Side-chain replacements in a nanobody against an Enterococcus DUF1450 protein

The surface this nanobody covers spans a helix, the neighbouring strands and both chain ends of its target, a DUF1450 domain-containing protein from Enterococcus. It mixes glutamates with aromatic and aliphatic side chains. None of these binders has been made or tested; structures and binding effects alike are predictions.

Target sequence: MKPLIEFCEQNLSRQGNILLEDEELKEKADFLITSCLSMCELCGQKLFVMVEGEVIIADTTAELLEKVKSAIREWDEF

Starting binder sequence: ELQLVESGGGLVQAGGSLTVSCAASGRGFSNYNMGWSRQAPGKERELVAVITLNGRLYYADTVKGRFTISRDNAKNTLYLQMNSLKPEDTAMYYCAALRLYYPARRYWGQGTQVTVSG

A model of the two together, with the target as the first chain:
Amino acid sequence: MKPLIEFCEQNLSRQGNILLEDEELKEKADFLITSCLSMCELCGQKLFVMVEGEVIIADTTAELLEKVKSAIREWDEF
Amino acid sequence: ELQLVESGGGLVQAGGSLTVSCAASGRGFSNYNMGWSRQAPGKERELVAVITLNGRLYYADTVKGRFTISRDNAKNTLYLQMNSLKPEDTAMYYCAALRLYYPARRYWGQGTQVTVSG
Repeated sequence: MKPLIEFCEQNLSRQGNILLEDEELKEKADFLITSCLSMCELCGQKLFVMVEGEVIIADTTAELLEKVKSAIREWDEF
Repeated sequence: ELQLVESGGGLVQAGGSLTVSCAASGRGFSNYNMGWSRQAPGKERELVAVITLNGRLYYADTVKGRFTISRDNAKNTLYLQMNSLKPEDTAMYYCAALRLYYPARRYWGQGTQVTVSG
């Protein structure tokens, strides 16, 4: 069962492609890119994704990647 | 912090139906991804079904089309409706709660036994 990682399109442009290109995330999760809904204020200030509805927030893409990998590993042990 | 208590297990004939329930006590039930796992004697634990905090549904291939997971956030209760039961479904069924971040939290119940005869 692969969890869904949702990217806000506008926020993703600030992140770059690092998360989308990560081999562990590509193997263990599905990706969905959507418009920036209800998150406009956050989108301007922080990097973020949603993992199965949980918002994960970081100041840098490297920090975001590490947090998302941690969440995916928790899911994998469900 | 959540505490999980399963109920509703029992003996049922092959082809029959049974619903197991998981009562949660504590805070924040609606913020957890909820799931059912099962373990038969001598076998590894198997994830059976998940309902996420946003209501997305996942099923193991072995139960897809026969089992339905649901939750009632007002009652802090998770359900598993099991139809067309087979002897291979005989197992201890465990309720699980998972929060992925802020910080990650994982809880398990003690289990309820489902035995399918015939």

Numbering is sequential along each chain and follows no antibody scheme. Replacements are always in the binder, mostly in its binding loops, CDR1 to CDR3. Each round is compared with the baseline, the best design so far.

The first round puts arginine in place of Tyr59, asparagine in place of Leu100 and serine in place of Arg106. Tyr59 grazes target Met1, Leu100 nestles among Val51, Glu54, Ala71, Glu74 and Trp75, and Arg106 forms salt bridges with Glu74 and Glu77. Is this beneficial, detrimental or neutral?

Strongly detrimental, by prediction, and no reliable bound structure emerges. Losing both a hydrophobic anchor and a charge partner could explain it, though the effects cannot be separated.

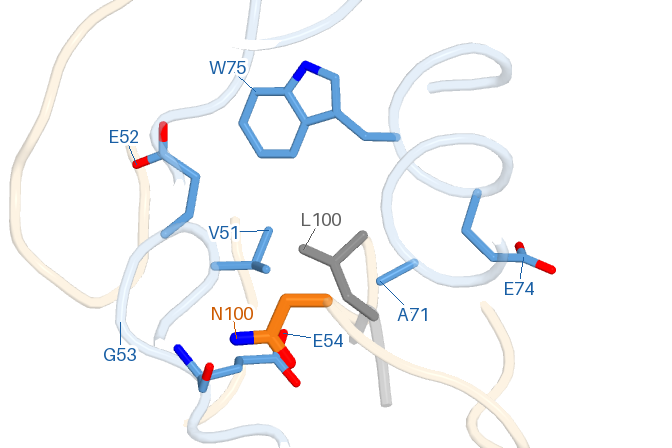
Asparagine in place of Leu100 is overlaid on the earlier pose near target Val51, Ala71 and Trp75, with the old side chain gray, the new orange and target residues blue. Here and below, any dashes link polar atoms that lie close in one sampled model; the text counts only contacts that most of the models share.

Is tryptophan in place of Tyr59, with tyrosine in place of Leu98, worth synthesizing for tighter binding? Tyr59 only brushes target Met1, while Leu98 in CDR3 rests against Glu74, Trp75 and Phe78.

No, it is predicted to bind far worse, without a convincing placement on the target. Tyrosine may be too bulky at 98, though the tryptophan could contribute.

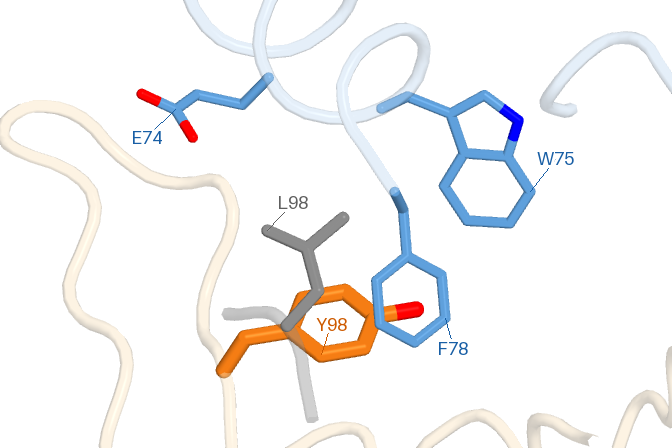
Tyrosine in place of Leu98 appears beside target Glu74, Trp75 and Phe78.

Is tryptophan in place of Leu100 favourable or unfavourable? This CDR3 leucine lies between target Val51 on a strand and Ala71 and Trp75 on the helix.

Unfavourable, in the prediction. Tryptophan reaches much the same neighbours, but binder Asn33 loses its hydrogen bond to target Glu54, and binder Leu47 leaves Phe78. The larger ring probably nudges the interface out of position.

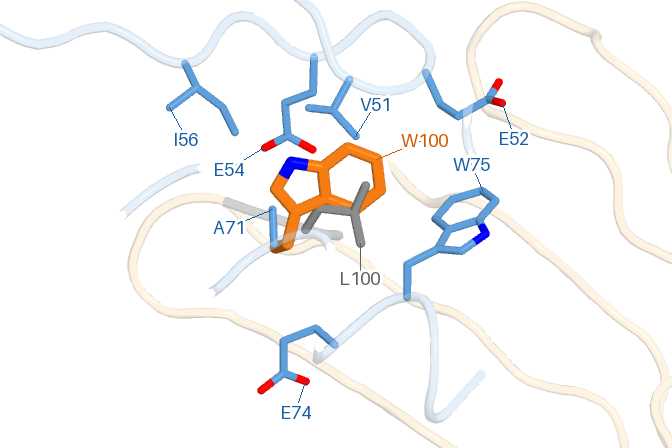
Tryptophan in place of Leu100 is shown with target Val51, Ala71 and Trp75.

Is it true that methionine in place of Leu53, a CDR2 residue touching target Gly53 and Glu54, weakens binding?

False; predicted binding barely shifts, and the starting design remains the baseline. Methionine keeps the Glu54 contact without Gly53, suggesting that a similarly sized hydrophobic chain serves about equally well.

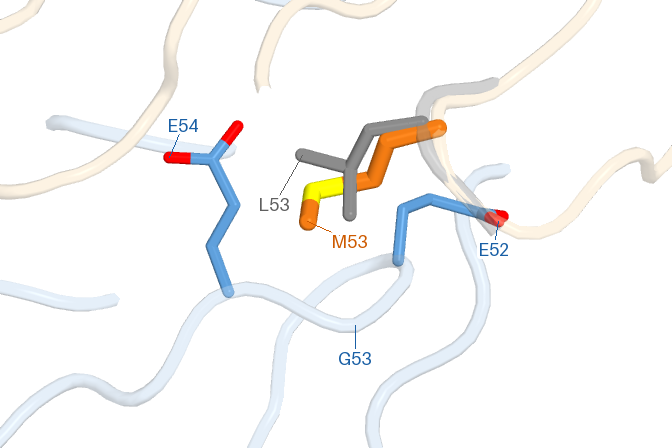
Methionine in place of Leu53 appears near target Gly53 and Glu54.

This round puts phenylalanine in place of Asn54, phenylalanine in place of Tyr101 and proline in place of Ala104. Asn54 skims target Glu52 and Gly53, Tyr101 touches Ile56 and hydrogen-bonds to Lys67, and Ala104 meets Glu74. Which label fits: beneficial, detrimental or neutral?

Beneficial, as computed, and all three enter the baseline. Phe54 rests on target Gly53, Phe101 leans on Glu54 while keeping a backbone hydrogen bond to it, and Pro104 covers Ser70, Ala71 and Glu74. The added packing may explain the gain, but no single replacement can be credited.

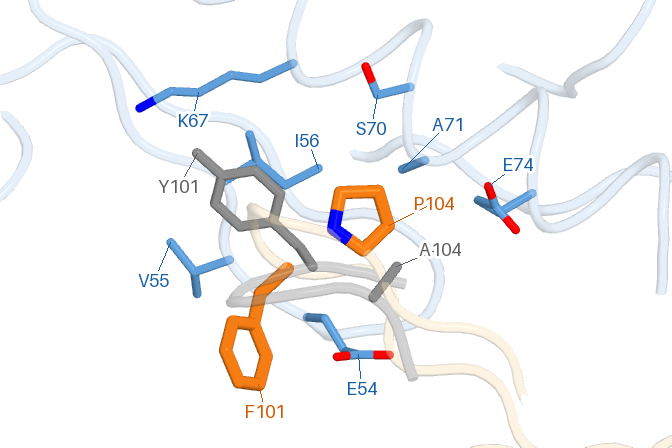
Phenylalanine in place of Tyr101 and proline in place of Ala104 appear with target Glu54, Lys67, Ser70 and Glu74.

Would arginine in place of Leu100, which sits against target Val51, Ala71 and Trp75, be worth making?

No, it is expected to bind far worse, and its position on the target is uncertain. Despite the nearby glutamates, this largely nonpolar hollow probably cannot accommodate a long, charged chain.

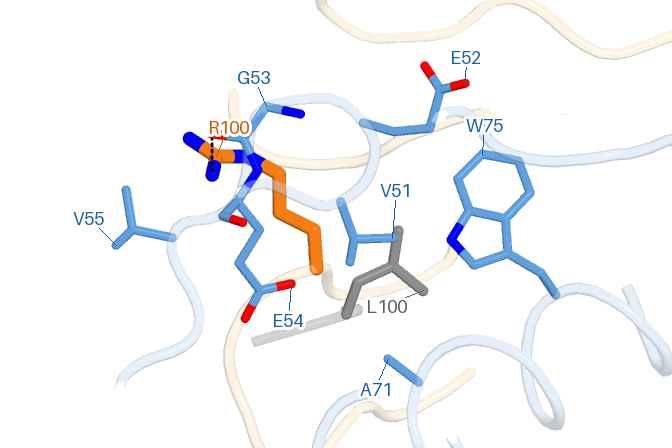
Arginine in place of Leu100 is drawn among target Val51, Glu54, Ala71 and Trp75.

Are aspartate in place of Asn31, histidine in place of Asn33 and proline in place of Tyr102 together favourable or unfavourable? In CDR1, Asn31 has no lasting contact, while Asn33 hydrogen-bonds to target Glu54 and touches Phe78. Tyr102 lies against target Lys67.

Neither; the prediction looks neutral, so the baseline stays. Histidine keeps the hydrogen bond and adds packing on target Glu52 and Trp75, while proline gives up Lys67. Gains and losses may cancel.

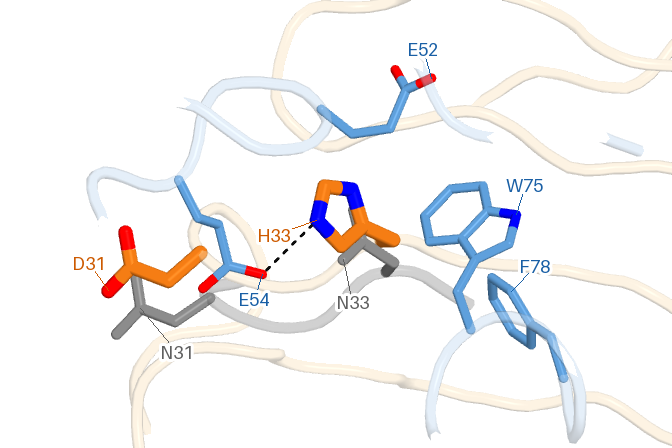
Histidine in place of Asn33 and aspartate in place of Asn31 appear with target Glu52, Glu54, Trp75 and Phe78.

True or false: does lysine in place of Arg106, the CDR3 partner of target Glu74 and Glu77, make a weaker binder?

False, it is predicted to be stronger, and lysine joins the baseline. It keeps both salt bridges and hydrogen-bonds to the backbone of both glutamates. Its compact charged tip probably fits this end of the helix better.

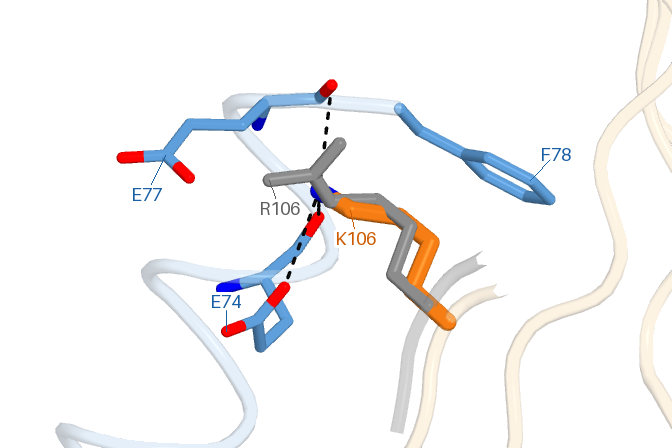
Lysine in place of Arg106 is shown beside target Glu74, Glu77 and Phe78.

Is tryptophan in place of Leu98, with tyrosine in place of Phe101, beneficial, detrimental or neutral? Leu98 contacts target Glu74, Trp75 and Phe78, and Phe101 contacts Glu54.

Severely detrimental, by prediction, with no dependable complex. Tyrosine at 101 is tolerated in the starting design, so crowding at 98 is the likelier cause.

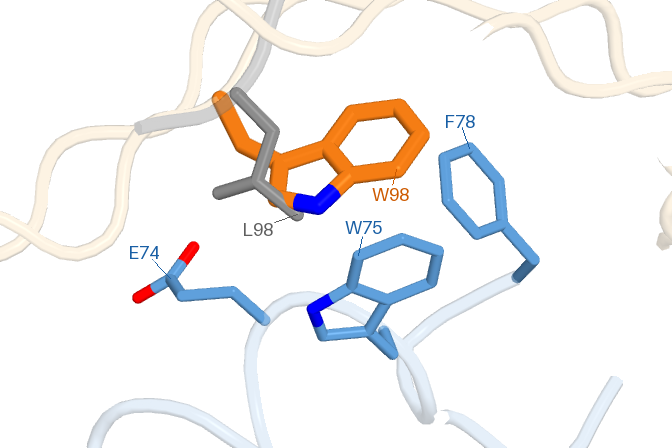
Tryptophan in place of Leu98 appears with target Glu74, Trp75 and Phe78.

Does aspartate in place of Gly35, with phenylalanine in place of Leu100, merit synthesis? Gly35 in CDR1 just reaches target Phe78, and Leu100 occupies the hollow by Trp75.

No, predicted binding is far worse, and no trustworthy structure results. Aspartate may bury a charge, phenylalanine may overfill the hollow, or both.

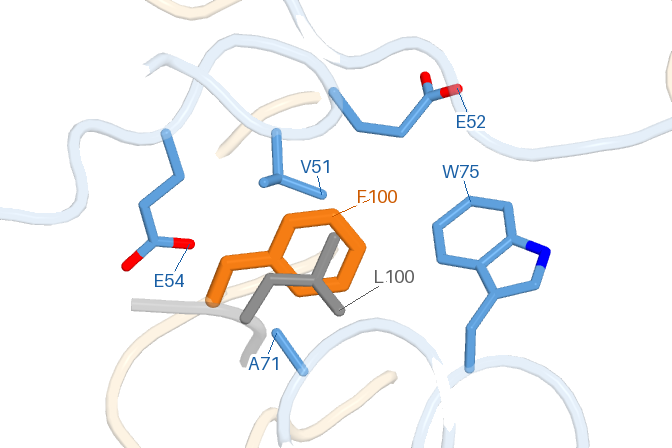
Phenylalanine in place of Leu100 is drawn near target Val51, Ala71 and Trp75.

Is histidine in place of Asn33, with glutamate in place of Phe101, favourable or unfavourable? Both old residues hydrogen-bond to target Glu54, Phe101 through its backbone.

Neither; computed binding is about level, and the pair is not kept. Both bonds survive, and histidine packs against target Trp75 and Phe78. That may offset repulsion between the new glutamate and target Glu54.

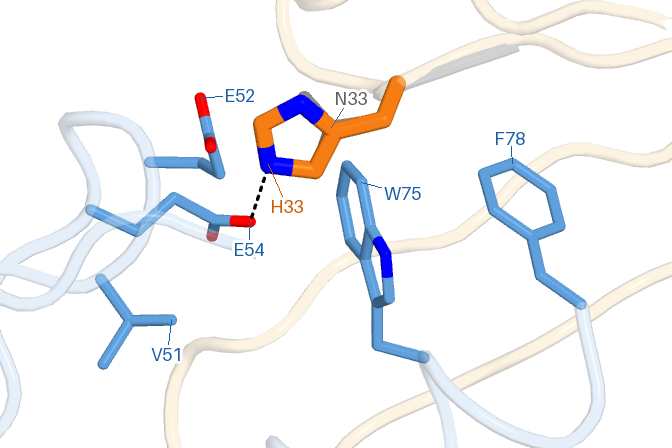
Histidine in place of Asn33 is shown with target Glu54, Trp75 and Phe78.

Is it true that tyrosine in place of Phe54, with arginine in place of Lys106, weakens binding? Phe54 covers target Glu52 and Gly53, and Lys106 holds Glu74 and Glu77.

True, the variant is predicted to be weaker. Tyrosine gains a hydrogen bond to the target's Gly53 backbone, while arginine keeps the salt bridges but lacks lysine's backbone bonds. The earlier single replacement at 106 points to arginine as the likely cause.

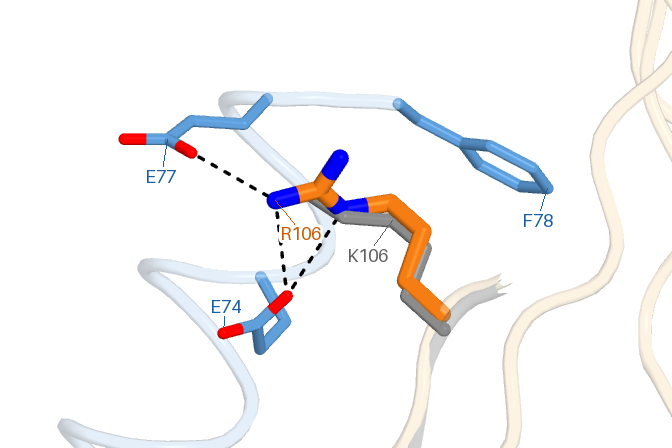
Arginine in place of Lys106 appears beside target Glu74 and Glu77.

Is lysine in place of Phe101, with asparagine in place of Pro104, beneficial, detrimental or neutral? Phe101 leans on target Glu54, and Pro104 on Ser70, Ala71 and Glu74.

Beneficial, according to the prediction, and both pass into the baseline. Asparagine hydrogen-bonds to target Ser70 and still touches Glu74, while lysine retains the backbone bond to Glu54. The new bond and extra positive charge near an acidic surface may both help, though Lys101 shows no salt bridge.

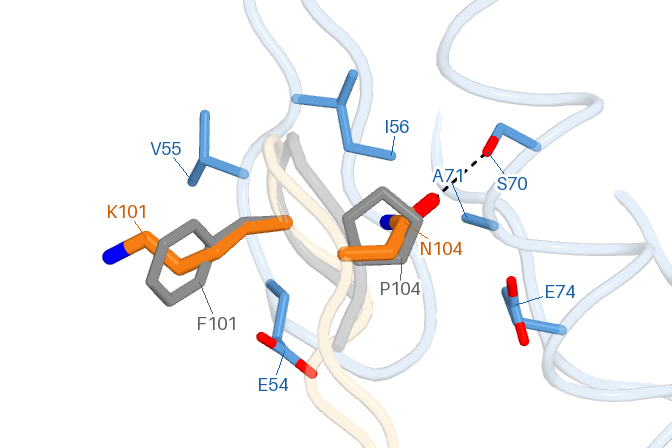
Asparagine in place of Pro104 and lysine in place of Phe101 appear with target Glu54, Ser70 and Glu74.

Here the replacements are lysine in place of Tyr58, serine in place of Tyr59 and histidine in place of Leu100. Tyr58 in CDR2 touches target Met1 and Trp75 and hydrogen-bonds to Glu52, Tyr59 grazes Met1, and Leu100 fills the hollow. Is this variant worth making?

No, it is expected to bind far worse, with no credible bound arrangement. Two well-packed side chains disappear together, and either loss could be responsible.

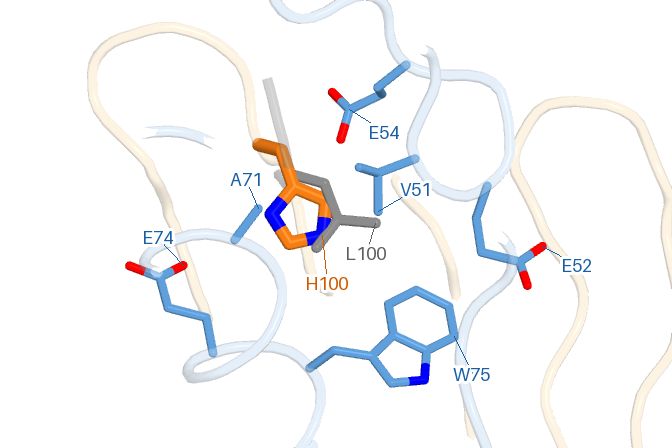
Histidine in place of Leu100 is shown among target Val51, Ala71 and Trp75.

Is arginine in place of Gly35, which has only a glancing contact with target Phe78, favourable or unfavourable?

Highly unfavourable, as modelled, and the binder finds no clear position. Glycine's value probably lies in the room it leaves for target Phe78.

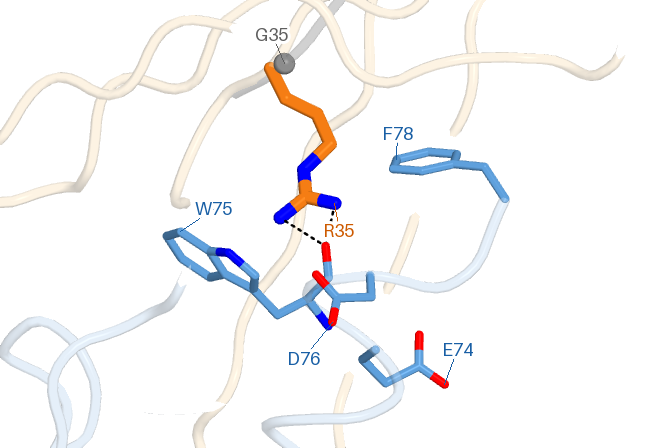
Arginine in place of Gly35 appears near target Trp75 and Phe78.

True or false: do lysine in place of Leu100, arginine in place of Asn104 and serine in place of Lys106 weaken binding? The old residues engage the target's hollow, its Ser70, and its Glu74 and Glu77, respectively.

True, predicted binding is much weaker, leaving no reliable contacts to inspect. Charge in the hollow and lost salt bridges are plausible causes, although neither is isolated here.

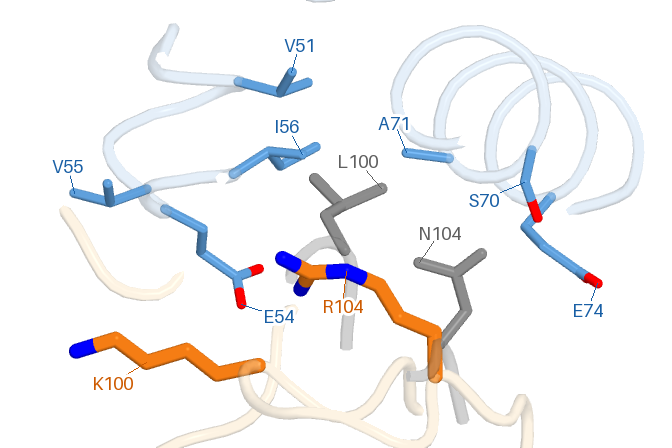
Lysine in place of Leu100 and arginine in place of Asn104 are overlaid on the earlier pose near target Val51, Ser70 and Glu74.

Is leucine in place of Tyr102, a CDR3 residue lying against target Lys67, beneficial, detrimental or neutral?

Detrimental, by prediction. Leucine still touches target Lys67 and even adds Ile56, so the contacts do not explain the loss.

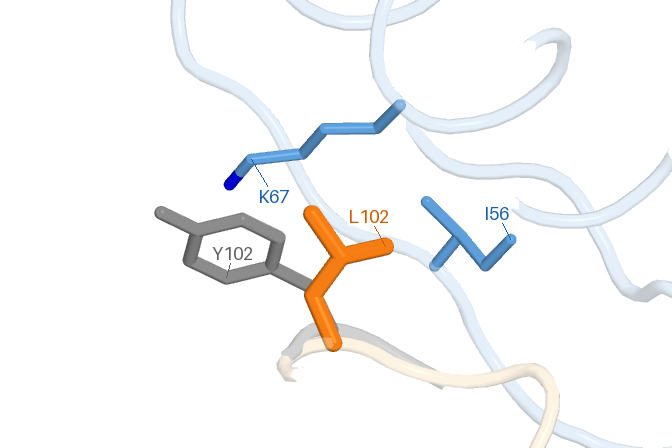
Leucine in place of Tyr102 is drawn with target Ile56 and Lys67.

Is asparagine in place of Phe54, with valine in place of Leu98, worth synthesizing? Phe54 rests on target Gly53, and Leu98 on Glu74, Trp75 and Phe78.

No, it is predicted to bind worse. Asparagine hardly reaches the target, and the shorter valine retains only Phe78. Thinner packing at either site could account for the decline.

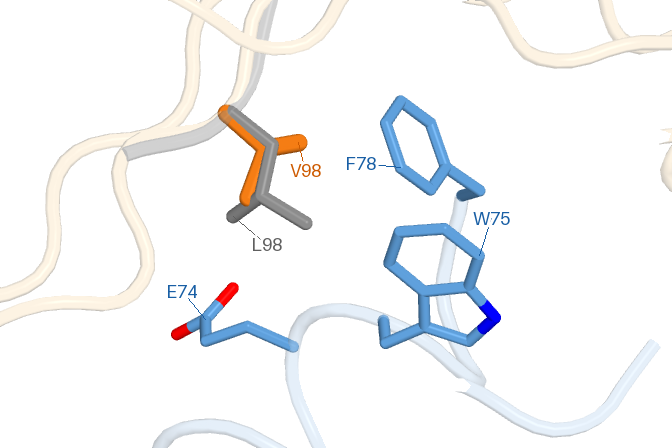
Valine in place of Leu98 appears beside target Glu74, Trp75 and Phe78.

Which design ranks highest overall? It carries phenylalanine in place of Asn54, lysine in place of Tyr101, asparagine in place of Ala104 and lysine in place of Arg106, and is predicted to bind far better than the start.

Its sequence: ELQLVESGGGLVQAGGSLTVSCAASGRGFSNYNMGWSRQAPGKERELVAVITLFGRLYYADTVKGRFTISRDNAKNTLYLQMNSLKPEDTAMYYCAALRLKYPNRKYWGQGTQVTVSG

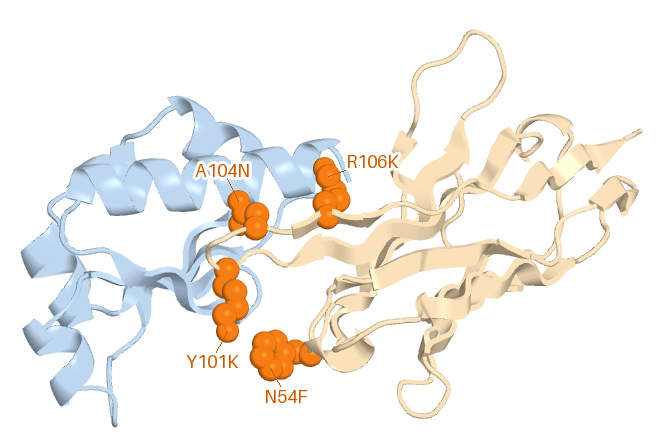
The whole final complex shows the target in pale blue and the binder in pale orange, with side chains that differ from the start as orange spheres.

What does this target want from a binder? The predictions favour a closely fitted hydrophobic centre, with binder Leu98 against target Trp75 and Phe78, Leu100 among Val51, Ala71 and Trp75, and Gly35 leaving space. Binder Tyr58 also packs on target Trp75, though it is never varied alone.

Around that centre, they favour lysine at 106 for target Glu74 and Glu77, and tyrosine over leucine at 102. Binder Phe54, Lys101 and Asn104 belong to improved combinations, while the backbones of 100 and 101 and a polar side chain at 33 hydrogen-bond to target Glu54. The predictions argue against crowding position 35, resizing Leu98 or removing the charge at 106, the last two on evidence from combined replacements only. Every variant with an aromatic, polar or charged residue in place of Leu100 is predicted to bind worse.